Scientist: The target is a beta-D-galactosidase from Gemmatimonadota, possibly a single domain of it: MILTTLADSGAYEGLGPRVAAGLRWLREMDPAIADGRHAIDGGEGFALVSTYQTGPSTEKRFESHRVYVDLQYVAAGHERILHAPVGEMTVETPYEAATDIVFYADPPFSSSLLMRPGDLAVFHPGDGHKPGCMAGGRHEVKKVVVKVALS

The starting design is a 65-residue minibinder: MSREERLVEAMLEFLAQNTSFSAAAGAARRYGDSAERLEEFLRRILRPEEARKFEEYLREVRRRQ

What does the site look like?

Colleague: All structures here are modeled, so every effect on binding is a prediction and not a measurement. The target's strands present Arg37, Phe46, Leu48, Tyr52, Lys143 and Lys147, while its loops supply Arg61, Glu63 and a stretch from Glu92 to Phe103.

The binder's Thr19 and Ser20 rest against target Phe103, and Ser20 hydrogen-bonds to target Glu63. Its second helix lies across target Leu48 and reaches Arg37 and Ala98. From its third helix, Phe41, Arg44 and Ile45 gather around target Glu96.

Scientist: What happens with S22Y and R29T together, both in the second helix?

Colleague: The pair is predicted to be harmful, so the starting design stays. Binder Ser22 only grazes the target, whereas tyrosine presses against target Leu48, His65, Ile101 and Lys147 and hydrogen-bonds to the Thr99 backbone. Threonine at binder position 29 removes a positive charge beside target Arg37, but also most of that contact. Binder Phe21 shifts off target Leu48, so accommodating the tyrosine may disturb the fit, though neither substitution can be blamed alone.

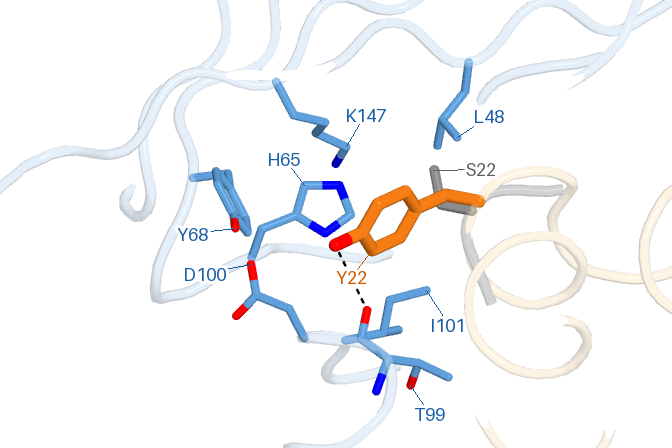
S22Y, with the old side chain in gray, the new one in orange, and target residues including Leu48, His65, Thr99 and Lys147 in blue. Throughout, dashed lines are the polar contacts of just the one model drawn; the discussion ignores those that don't recur across predictions.

Scientist: And T19V, at the end of the first helix?

Colleague: It is predicted to improve binding, and this mutant becomes the best design so far. Both threonine and valine lie against target Phe103. They are similar in shape, but valine has a methyl in place of the hydroxyl, which probably suits an aromatic neighbor better.

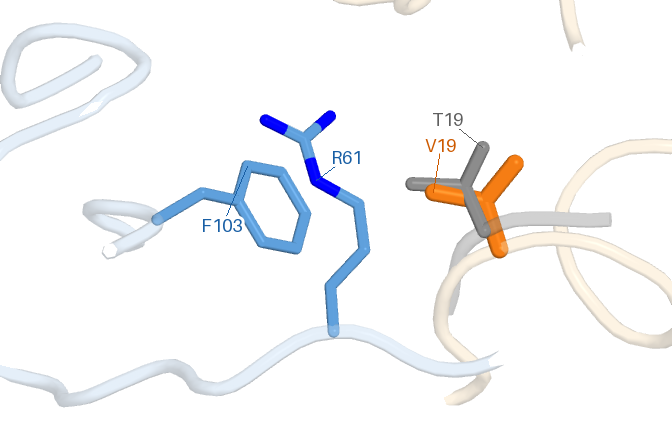
T19V beside target Arg61 and Phe103.

Scientist: With Val19 in place, what about S20W in the loop and A27Y in the second helix?

Colleague: Predicted binding is greatly reduced, and neither is kept. Beforehand, binder Ser20 hydrogen-bonds to target Glu63, and binder Ala27 just brushes target Thr99. The mutant cannot be placed reliably on the target, so its contacts are unknown. Replacing a small hydrogen-bonding residue with tryptophan is a plausible cause, but this pair does not separate the effects.

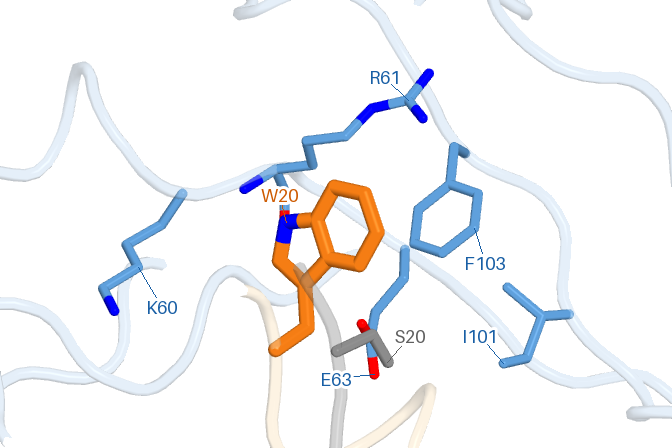
S20W with target Lys60, Arg61, Glu63, Ile101 and Phe103.

Scientist: How does L12I in the first helix fare alongside R29H?

Colleague: Together they are predicted to boost binding, and both carry forward. Binder Leu12 has no consistent contact, while isoleucine reaches target Leu48. Histidine at binder position 29 settles against target Phe46 and, being mostly neutral, probably eases the repulsion between the old arginine and target Arg37. Binder Glu9 also gains a salt bridge to that Arg37, and binder Gln17 a hydrogen bond to the backbone of target Gln53. The credit belongs to the pair.

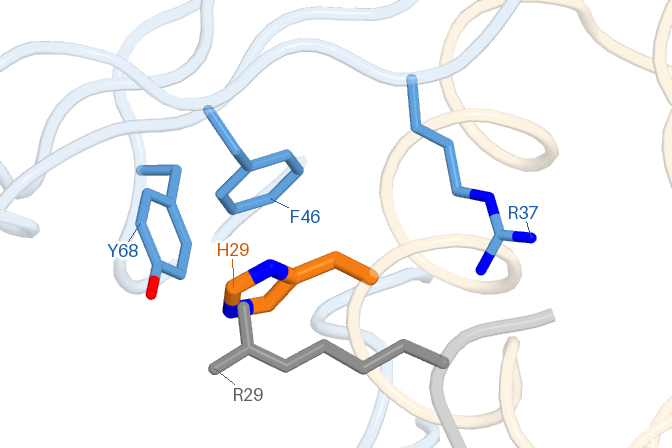
R29H among target Arg37, Phe46 and Tyr68.

Scientist: What does A24E do in the second helix?

Colleague: It is predicted to impair binding severely, so alanine stays. Binder Ala24 makes only glancing contact with target Leu48, and the glutamate mutant has no dependable bound arrangement. A longer, charged side chain may simply not fit where the helix runs close to the target.

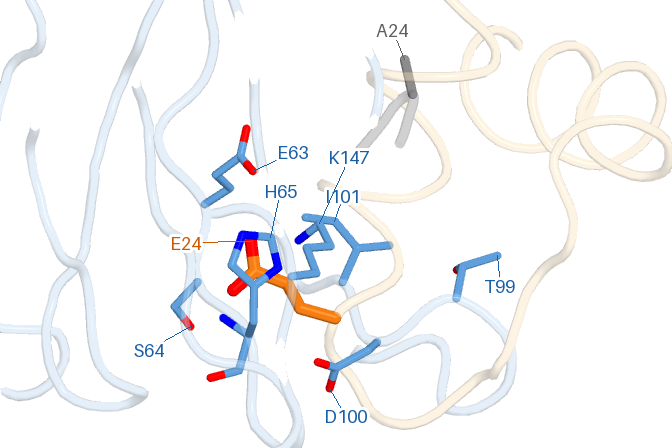
A24E laid onto the earlier design's pose, with target residues including Glu63, His65, Asp100 and Lys147.

Scientist: And A24M at the same position?

Colleague: Methionine is predicted to diminish binding too, though less drastically, and is dropped. It merely skims target Ser50. Binder His29 gains a hydrogen bond to target Arg37, but the binder's first helix loses the Glu9 salt bridge, the Gln17 bond to target Gln53 and the Ile12 contact with target Leu48. Since charged and uncharged replacements both suffer, size seems to matter here.

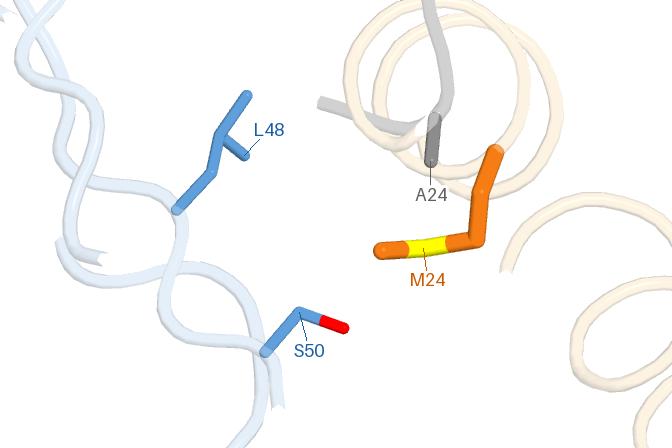
A24M near target Leu48 and Ser50.

Scientist: What about V8E in the first helix with F41L in the third?

Colleague: That combination is predicted to be very harmful and is set aside. Binder Val8 lightly touches target Arg37, and glutamate finds no lasting partner. Binder Phe41 covers target Glu96, Thr99 and Ile101, but the smaller leucine misses Ile101. Binder Gln17 also lets go of target Gln53 and Lys60, and new polar contacts elsewhere apparently do not compensate. Either substitution could be responsible.

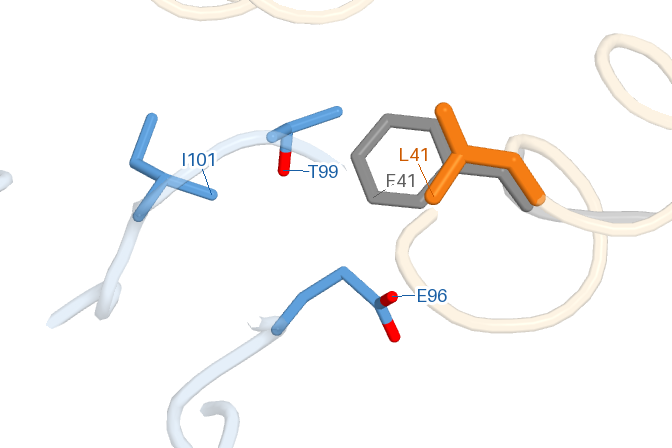
F41L with target Glu96, Thr99 and Ile101.

Scientist: How does F21A, at the start of the second helix, turn out?

Colleague: Predicted binding is greatly improved, making this the best design so far. The phenylalanine spreads over target Leu48, Ser50, Tyr52 and Lys143 through Val145, and alanine retains only Tyr52 and Lys143. However, binder Ser20 now meets target Pro131, and binder Ala25 meets target Val145. The ring may have been propping the helix away from the surface. A side chain can touch many residues and still hinder the overall fit.

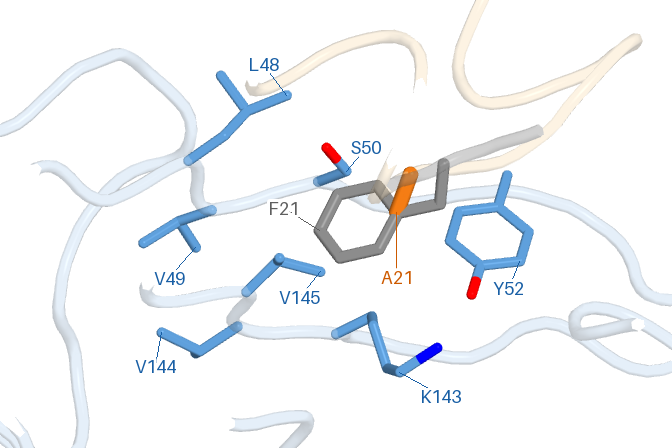
F21A against target residues including Leu48, Tyr52, Lys143 and Val145.

Scientist: Building on Ala21, what does S20Y do?

Colleague: It is predicted to diminish binding sharply, so serine remains. Tyrosine leans on target Arg61 and Phe103 but gives up serine's hydrogen bond to target Glu63 and its contact with Pro131. Binder Ala21 also loses target Lys143. As with the tryptophan mutant, the likely lesson is that this loop position needs a small, polar residue.

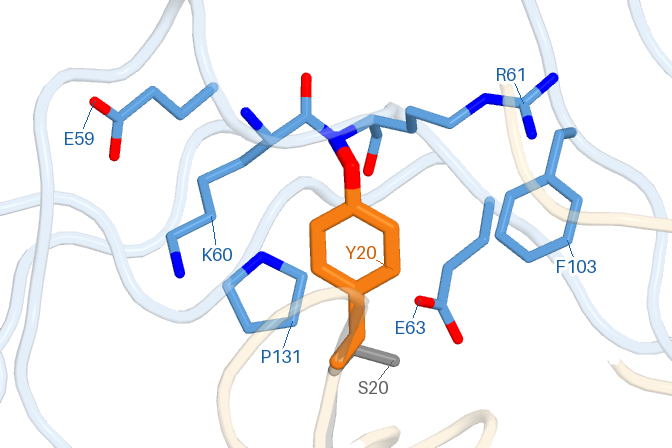
S20Y with target residues including Arg61, Glu63, Phe103 and Pro131.

Scientist: And A27E, in the second helix?

Colleague: It is predicted to be harmful and is not retained. Glutamate makes fuller contact with target Thr99 than alanine does, and binder Tyr31 gains a hydrogen bond to the backbone of target Ala98. But binder Ser22 loses its bond to target Glu63, and binder Tyr31 and Phe41 lose packing. An added negative charge may sit poorly by this acidic target loop.

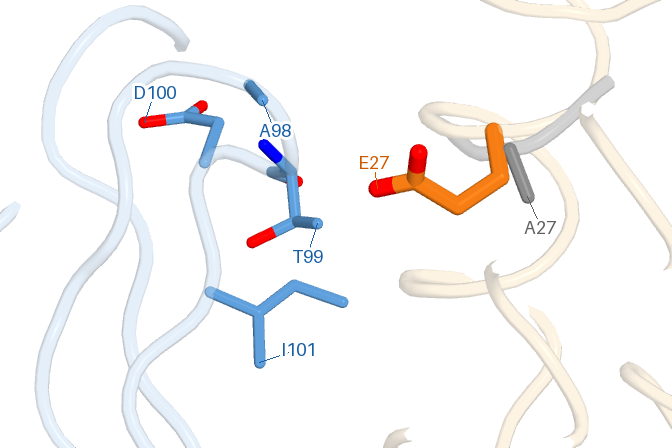
A27E beside target Ala98, Thr99, Asp100 and Ile101.

Scientist: What comes of pairing E9D in the first helix with F41Y?

Colleague: Predicted binding is essentially unchanged, so the best design so far stands. The shorter aspartate loses the salt bridge to target Arg37. Tyrosine keeps the ring against target Glu96 and Thr99 and adds a hydrogen bond to Thr99, while losing Ile101. From this pair alone, the effects could be small or could cancel.

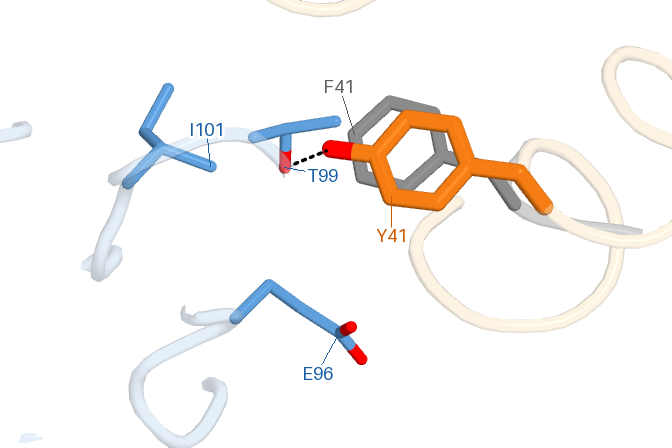
F41Y with target Glu96, Thr99 and Ile101.

Scientist: Then what about E9D alone?

Colleague: It is predicted to be harmless, with no gain to carry forward. Aspartate again scarcely reaches target Arg37, so the salt bridge appears to contribute little, as is common for ion pairs exposed to water. That also suggests F41Y is roughly neutral.

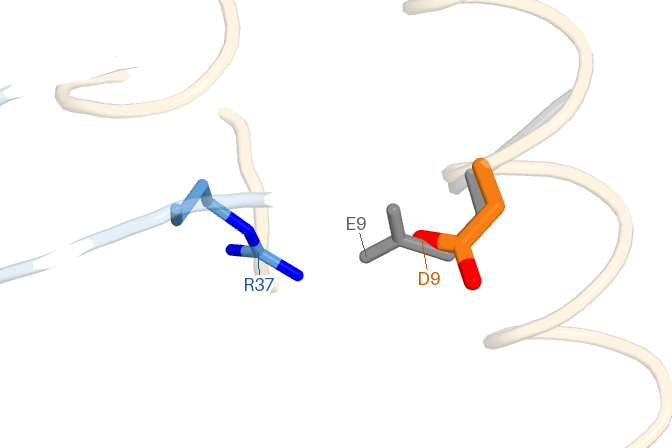
E9D near target Arg37.

Scientist: How do A23V and G26S behave together in the second helix?

Colleague: They leave predicted binding about the same and are not adopted. The original residues hardly meet the target. Valine now rests on target Ile101 and Phe103, and serine hydrogen-bonds to target Lys147 and the Thr99 backbone. Binder Ala25 loses its contact with that lysine, and the new bonds may only repay the cost of displacing water.

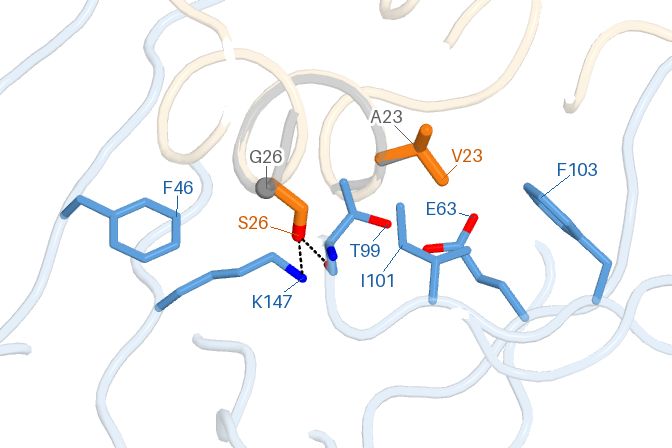
G26S and A23V with target residues including Thr99, Ile101, Phe103 and Lys147.

Scientist: What does E9Y do?

Colleague: It is predicted to be harmless but no better, so glutamate stays. Tyrosine gives up the salt bridge and finds no stable contact. Target Arg37 loses touch with binder Ile12 and gains a hydrogen bond to the backbone of binder Ala28. Again, the salt bridge looks dispensable.

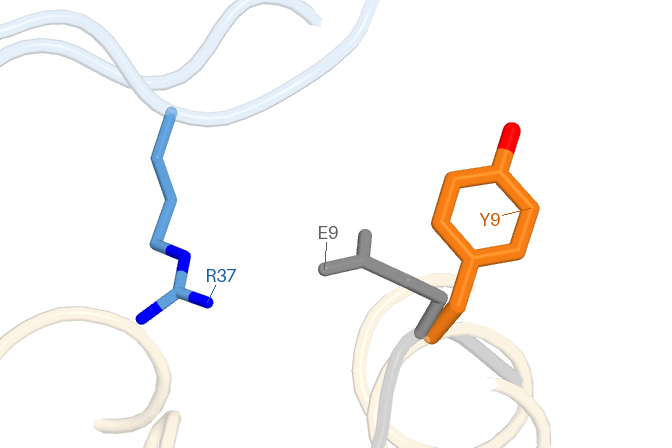
E9Y near target Arg37.

Scientist: And A21G?

Colleague: Predicted binding holds about level, and alanine is kept. Alanine's packing on target Tyr52 and Lys143 gives way to faint contacts with Leu48, Tyr52 and Val145. This supports the idea that F21A helps by removing bulk, with the remaining methyl adding little.

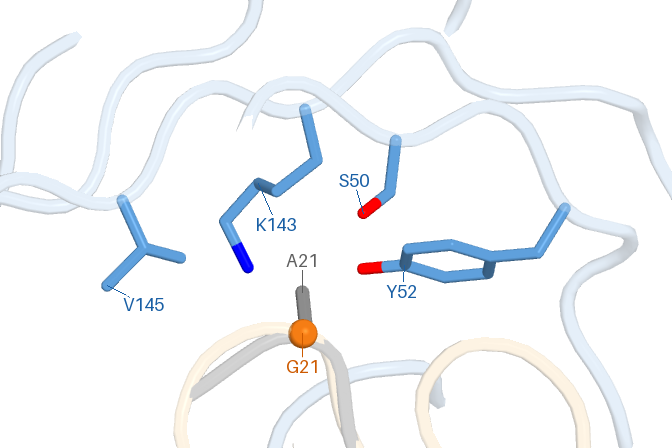
A21G with target Ser50, Tyr52, Lys143 and Val145.

Scientist: How does A27Y fare by itself?

Colleague: It is predicted to be harmless, though it is not taken up. Tyrosine lies against target Thr99 and Ile101, where alanine offers little, but binder Gln17, Ser20 and Ala21 each lose a contact, perhaps an even trade. This points toward S20W as the trouble in the earlier pair, although the surrounding design has since changed.

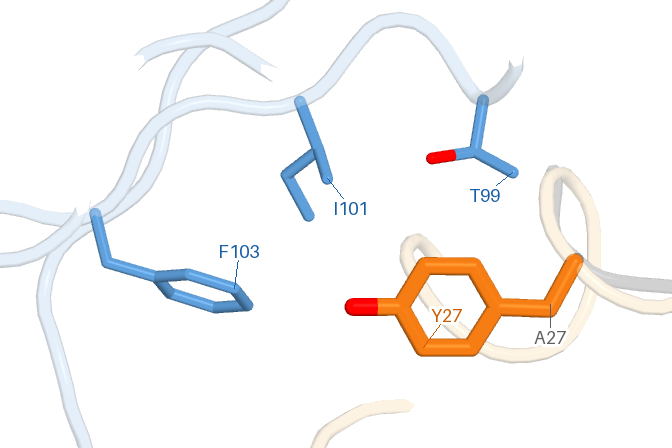
A27Y beside target Thr99, Ile101 and Phe103.

Scientist: What about G32E, in the loop after the second helix?

Colleague: Predicted binding is about unchanged, so glycine remains. Its backbone hydrogen bond to target Arg37 is exchanged for a salt bridge, while binder Ile12 loses contact with that arginine. Offering Arg37 another negative charge brings no evident benefit.

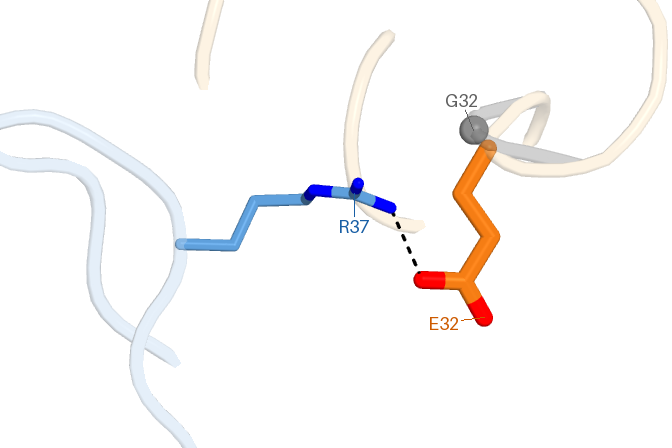
G32E near target Arg37.

Scientist: And A23V with Y31F, both in the second helix?

Colleague: The pair is predicted to neither improve nor impair binding, and is not kept. Valine again adds packing on target Ile101 and Phe103, and the contacts do not explain why that brings no gain. Phenylalanine sits on target Thr99 as tyrosine does, suggesting the hydroxyl is unnecessary.

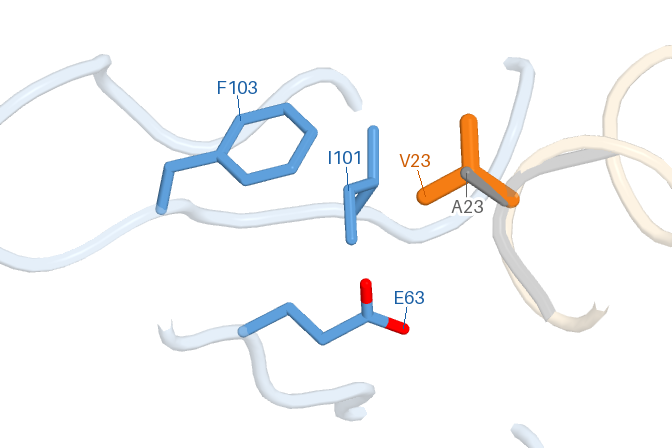
A23V with target Glu63, Ile101 and Phe103.

Scientist: Which design is best overall?

Colleague: The one carrying L12I, T19V, F21A and R29H. Its predicted binding is greatly improved over the start, and its interface is modeled with confidence. Its sequence is: MSREERLVEAMIEFLAQNVSASAAAGAAHRYGDSAERLEEFLRRILRPEEARKFEEYLREVRRRQ

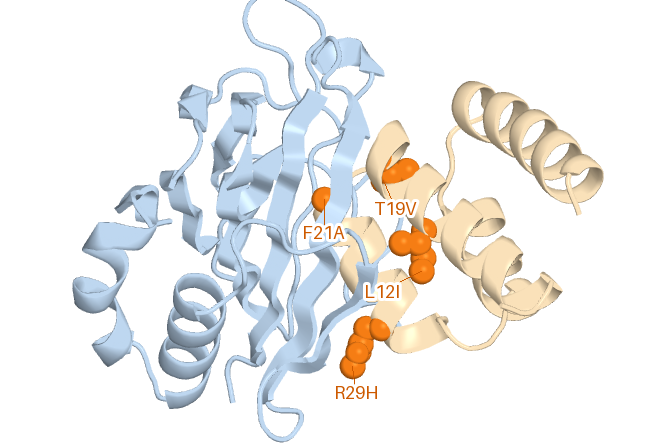
The final complex, with the target in pale blue, the binder in pale orange and side chains that differ from the start as orange spheres.

Scientist: So what does this target want from a binder?

Colleague: The predictions favor small side chains where the binder's second helix begins. Ser20 hydrogen-bonds to target Glu63, and binder Ser22 to target Glu63, His65, Asp70 and Lys147. Alanine or glycine suits binder position 21, and alanine suits 24, probably letting binder Ala25 lie close against target Leu48 and Val145.

Around that center, they favor nonpolar or ring-shaped binder residues: Val19 on target Phe103, Ile12 and His29 jointly on target Leu48 and Phe46, and probably an aromatic at 41 against target Glu96 and Thr99. Binder Gln17, Arg44 and Ile45 also line the interface, though no substitution tests them.

They disfavor bulk at binder positions 20, 21 and 24, glutamate at 27, and possibly a positive charge facing target Arg37. Binder positions 9, 23, 26, 31 and 32 tolerate the substitutions tried. Across this site, predicted binding seems to depend more on a close overall fit than on added contacts.